The target was the His-Xaa-Ser system protein HxsD from Pseudoxanthomonas, or possibly one domain of it.

Target sequence: MDSIELELDAMFFDVDVIARTAYRYSGDFYVLVKSAGANHVVTLRPRTSDIDMADLAARFQTDACDDRLRAQVALHTGDLQRLLMREALESAEPKGDNRL

Starting nanobody, numbered sequentially along the chain: QVQLVESGGGSVQAGGSLRLSCAASGRTISNYALAWFRQAPGKERENVAVITASGGSTYYAESVKGRFTISRDNAKNTVYLQMNSLKPEDTAVYYCAADQNVIFAFGFDWGYDYWGQGTQVTVSS

All structures and outcomes here came from computation, so each verdict is a prediction and none is a measured affinity.

## Design 1: N101E

N101E, in the binder's CDR3, was predicted to be tolerated, with no real gain. The glutamate kept the backbone hydrogen bond to target S35 and added a salt bridge to target K34, but such charge pairs often contribute little because water competes for both partners. The starting nanobody remained the parent sequence.

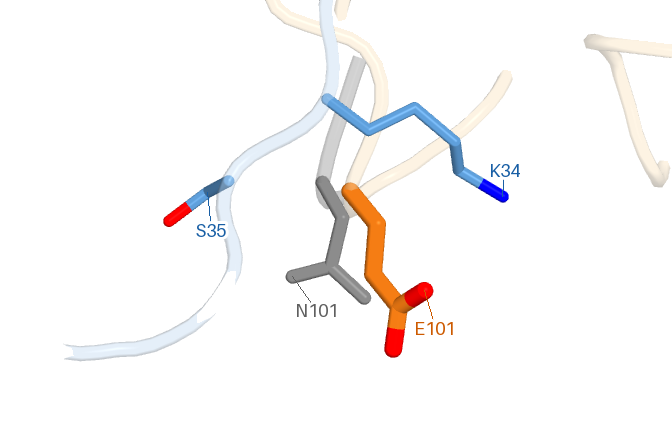
N101E beside target K34 and S35, with the old side chain in gray, the new one in orange and target residues in blue. Here and below, any dashes link polar atoms that lie close in one sampled model; the discussion ignores those that don't recur across predictions.

## Design 2: G55S/F104Y

With G55S/F104Y, the modelled interface was about as good as before. In CDR2, S55 gained a hydrogen bond to target D16. In CDR3, Y104 kept the phenylalanine's contacts with target A19, A22, Y23, V31 and V33, and its hydroxyl reached target S26. The extra hydrogen bonds brought no net benefit, and neither substitution was kept.

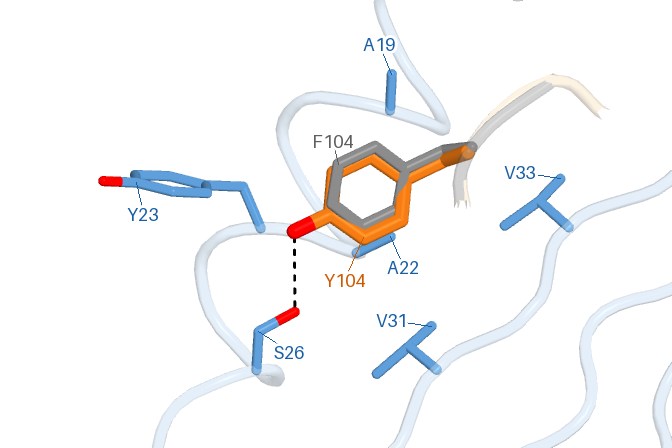
F104Y with target A19, A22, Y23, S26, V31 and V33.

## Design 3: V102L/I103L/F108L

V102L/I103L/F108L came out level with the parent sequence in the prediction and was not adopted. The leucines at 102 and 103 met the same target residues as their predecessors, while L108 kept target Y30 and exchanged R45 for V31 and L32. This stretch of CDR3 apparently accommodated a different set of hydrophobic shapes.

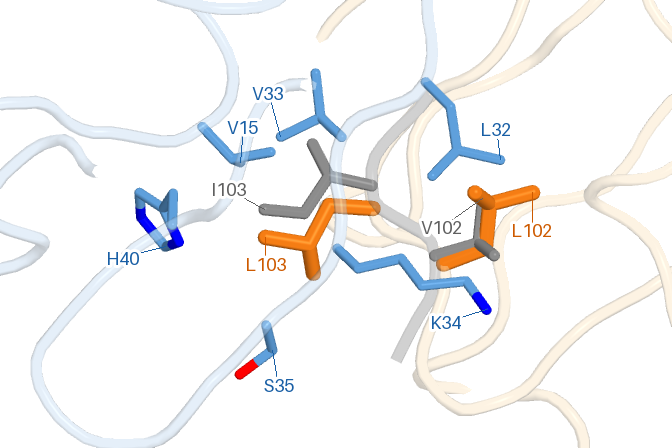
I103L and V102L with target V15, L32, V33, K34, S35 and H40.

## Design 4: N31S/W110E/G111A

N31S/W110E/G111A was far more likely to bind, by the model, and became the parent sequence. W110 had rested against target L32, whereas E110 formed a salt bridge with target R45. A111 only grazed L32, and position 31 in CDR1 had no lasting contact in either form. The new charge pair, removal of a bulky ring or a stiffer loop could each have helped, but this design could not separate them.

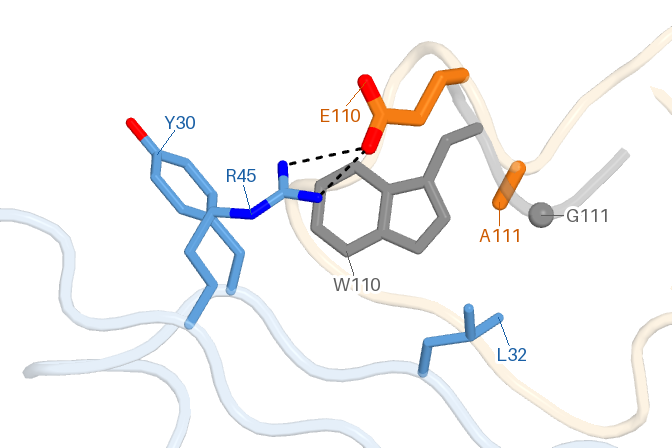
W110E and G111A near target Y30, L32 and R45.

## Design 5: V102P/G107L

V102P/G107L was predicted to be severely damaging and was discarded. V102 had lain against target L32 and K34, and G107 had skirted target Y30 and R47, but the variant could not be placed reliably on the target. Proline may have distorted the neighboring backbone pairing, or leucine may have obstructed a turn that needed glycine.

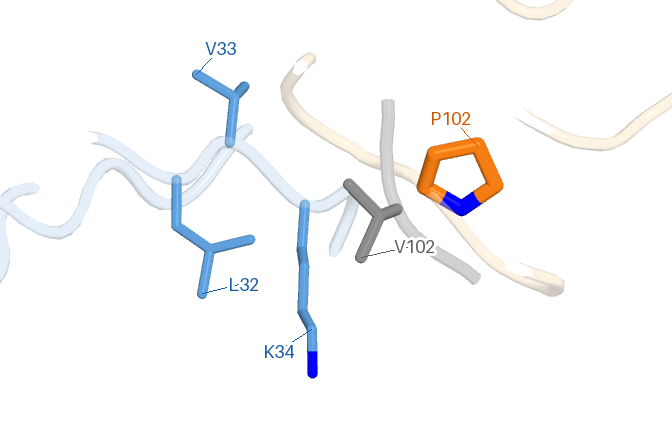
V102P, laid onto the earlier design's pose, near target L32, V33 and K34.

## Design 6: I103E

The modelled interface improved with I103E, which was carried forward. The glutamate retained contact with target V15 and V33 and the backbone hydrogen bond to V33. However, it lost the isoleucine's packing against target K34 and S35 and brought a negative charge near target D16, so the contacts did not explain the gain.

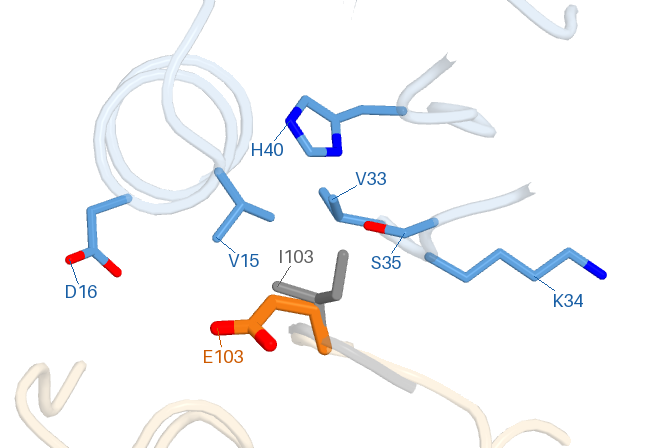
I103E among target V15, D16, V33, K34, S35 and H40.

## Design 7: S54G/A111L

S54G/A111L came out far behind in the prediction, leaving the parent sequence unchanged. Glycine at CDR2 position 54 gave up a hydrogen bond to target D16, while L111 made fuller contact with target L32 than alanine had. A looser CDR2 or crowding within CDR3 were both plausible causes.

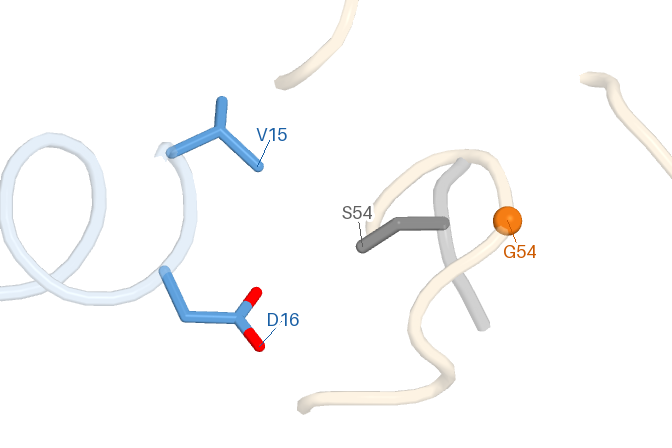
S54G near target V15 and D16.

## Design 8: Y59D/F106G

Y59D/F106G was much less likely to bind, by the model, and was dropped. Y59 in CDR2 had covered target A19, R20 and Y23 and hydrogen-bonded to the R20 backbone, whereas aspartate made no persistent contact. G106 in CDR3 preserved the backbone bond to target V31 but lost the ring's contacts with target Y23 and S26. Stripping two aromatics from the same helix probably caused the decline, though their shares were unknown.

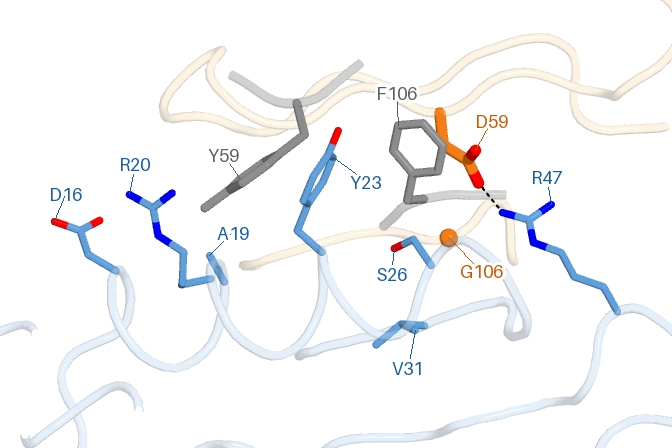
F106G and Y59D with target residues including A19, R20, Y23, S26 and V31.

## Design 9: S54I

S54I was predicted to be advantageous and joined the parent sequence. Isoleucine only brushed target D16, where serine had made a hydrogen bond, but binder S57 now bonded to D16 instead. Binder E103 also settled against target K34 and S35. A hydrogen bond from position 54 was therefore dispensable, and the benefit may have come from a small shift in how the loops sat.

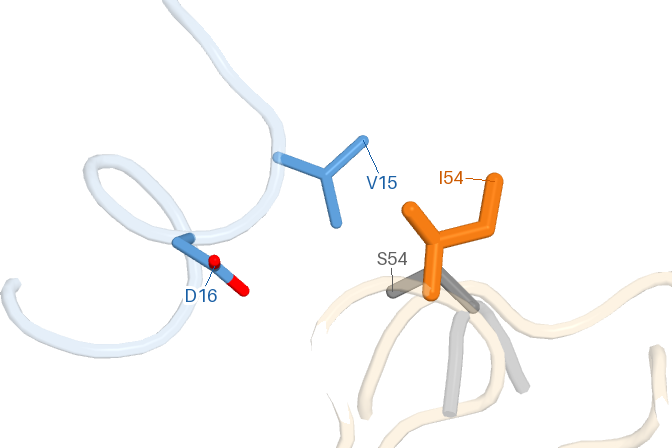
S54I near target V15 and D16.

## Design 10: D109E

D109E left the prediction essentially unchanged and was not retained. Neither acid at this CDR3 position held a contact with the target, which probably explained why the extra methylene mattered so little.

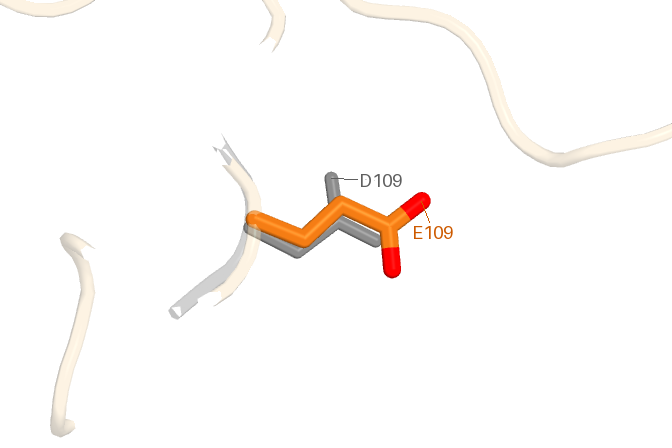
D109E, with no target residue close enough to be drawn.

## Design 11: V102I/E110S

V102I/E110S came out ahead in the prediction and became the parent sequence. I102 lay against target L32 as valine had, and binder A111 now pressed against L32 too. S110 gave up the salt bridge to target R45. Better hydrophobic coverage of L32 was a plausible explanation, although the two substitutions were not separated here.

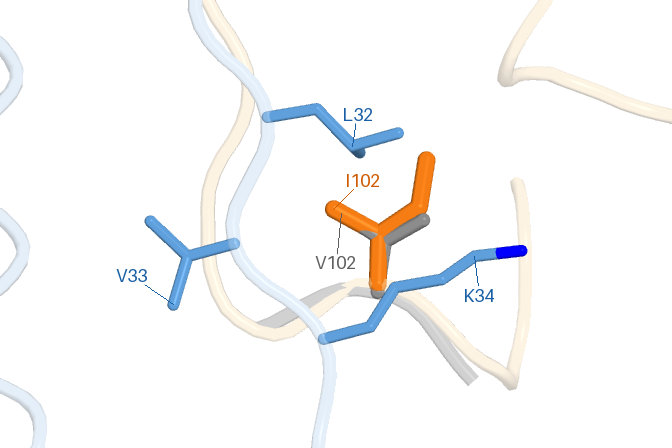
V102I beside target L32, V33 and K34.

## Design 12: I102A/E103I

The modelled interface deteriorated sharply with I102A/E103I, and the pair was rejected. Alanine barely reached target L32, which I102 had covered. I103 kept the contacts with target V15, V33, K34 and S35 but could not make the hydrogen bond to target H40 that E103 had by then acquired. Either loss could have contributed.

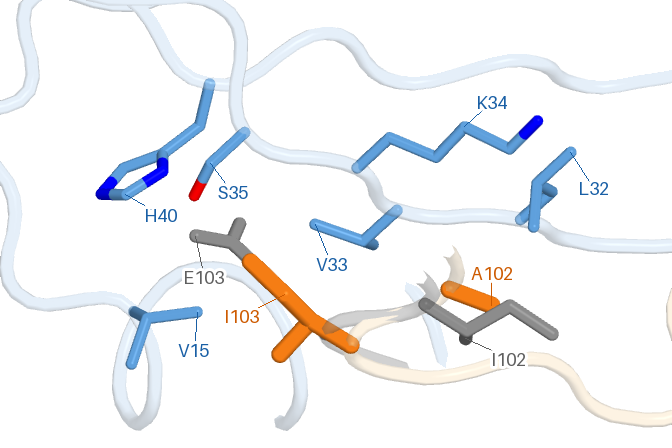
E103I and I102A with target V15, L32, V33, K34, S35 and H40.

## Design 13: S110E

S110E was predicted to be tolerated without benefit, so serine stayed. The salt bridge to target R45 returned but evidently added little. This suggested that V102I had supplied the gain in design 11, and that the gain in design 4 may have owed little to this charge pair.

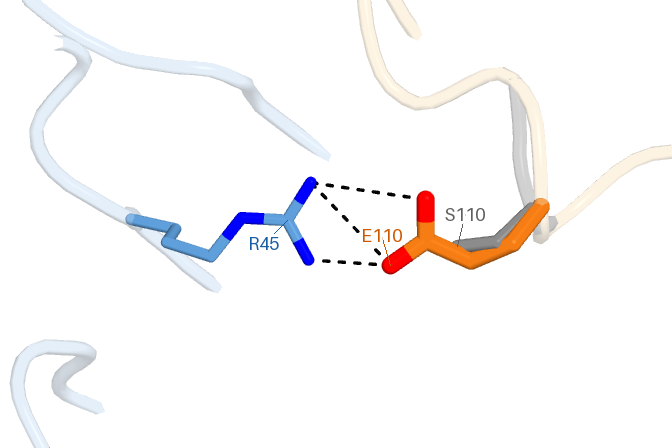
S110E beside target R45.

## Design 14: E103H

E103H was less likely to bind, by the model, and was not kept. Histidine retained target V15 and V33 and hydrogen-bonded to target D16, but lost the contacts with K34, S35 and H40. Binder F104 also slipped from target A22, and binder A111 from target L32. The rigid ring may have fitted less well than the flexible glutamate and shifted the loop.

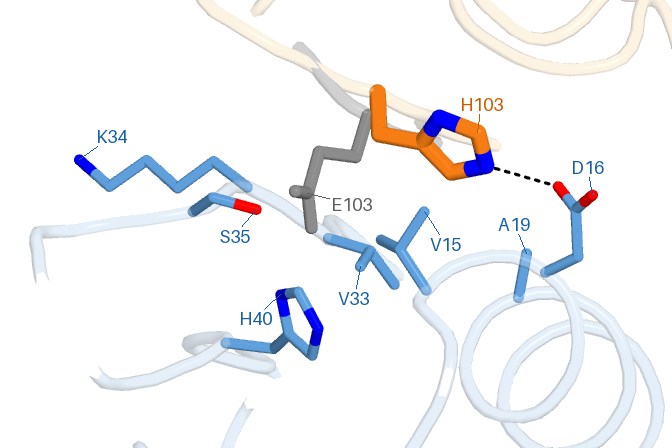
E103H among target residues including V15, D16, V33, K34, S35 and H40.

## Design 15: S31T

With S31T, the modelled interface neither improved nor deteriorated appreciably. Neither side chain at this CDR1 position engaged the target in any sustained way, and the parent sequence kept serine.

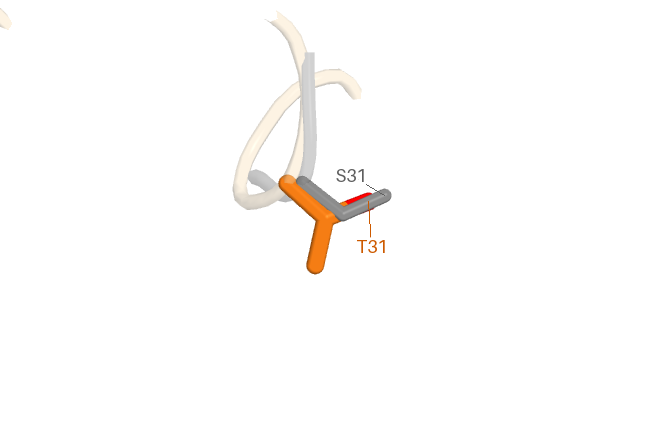
S31T, with no target residue near enough to be shown.

## Design 16: N101D

N101D came out about even in the prediction and was not adopted. Like asparagine, aspartate made only glancing contact with target K34. As in design 1, an acid near this lysine offered no clear advantage.

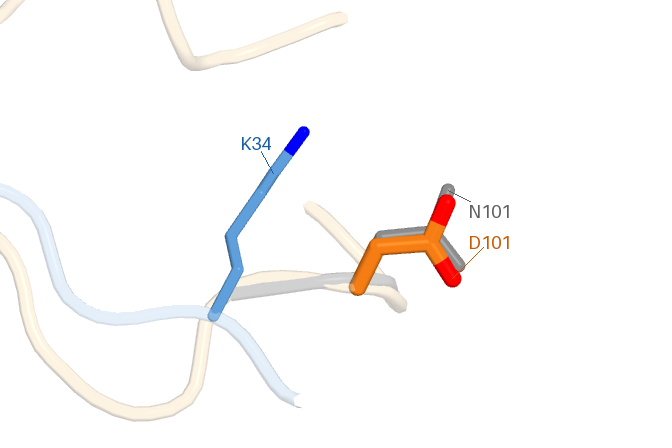
N101D near target K34.

## Design 17: I102A

I102A alone was predicted to be strongly damaging and was discarded. The methyl group only skimmed target L32, V33 and K34, and binder A111 lost its hold on L32 as well. The isoleucine thus appeared to support a small hydrophobic cluster around L32. Its removal was also enough to account for the decline in design 12.

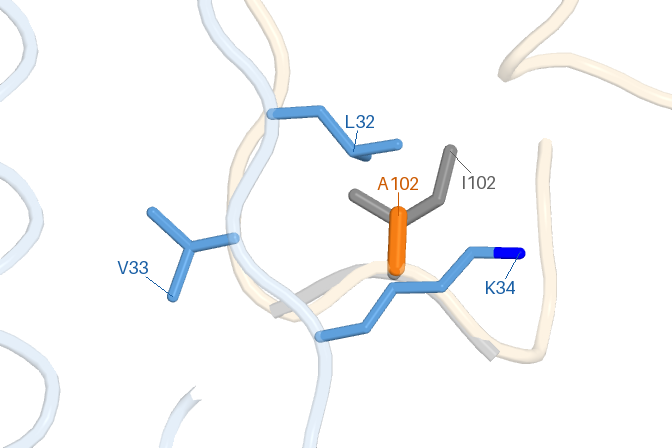
I102A beside target L32, V33 and K34.

## What the predictions favored

The best design overall was design 11, which carried N31S/S54I/V102I/I103E/W110S/G111A relative to the start. It had a confidently modelled interface and came out far ahead of the starting nanobody in the prediction.

Final sequence: QVQLVESGGGSVQAGGSLRLSCAASGRTISSYALAWFRQAPGKERENVAVITAIGGSTYYAESVKGRFTISRDNAKNTVYLQMNSLKPEDTAVYYCAADQNIEFAFGFDSAYDYWGQGTQVTVSS

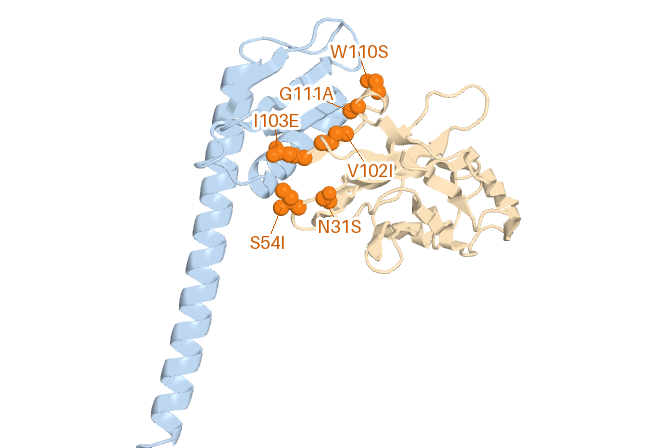
The final complex, with the target in pale blue, the binder in pale orange and side chains that differ from the start as orange spheres.

The predictions favored a CDR3 that paired with the target's strand, through backbone hydrogen bonds from binder 103 and 104 to V33 and from binder 106 to V31. Position 102 needed a substantial aliphatic side chain against target L32, with isoleucine the best tried and binder A105, F108 and A111 around it. At 103, glutamate was preferred to isoleucine or histidine, and in the final model it reached target H40.

The target's helix from A19 to S26 was covered by binder aromatics Y59, F104 and F106, which all met target Y23, as did framework Y60 and K65. Tyrosine at 104 was tolerated in combination. In CDR2, the model preferred isoleucine to serine at 54, with S57 bonding to target D16. Serine or glutamate served about equally at 110, alongside alanine at 111.

The clearest substitutions to avoid were I102A and, less severely, E103H. V102P/G107L, S54G/A111L and Y59D/F106G were all strongly disfavored as pairs, without blame falling on either member alone. Added salt bridges to target K34 or R45, and conservative substitutions at binder 31 and 109, brought little predicted return on their own.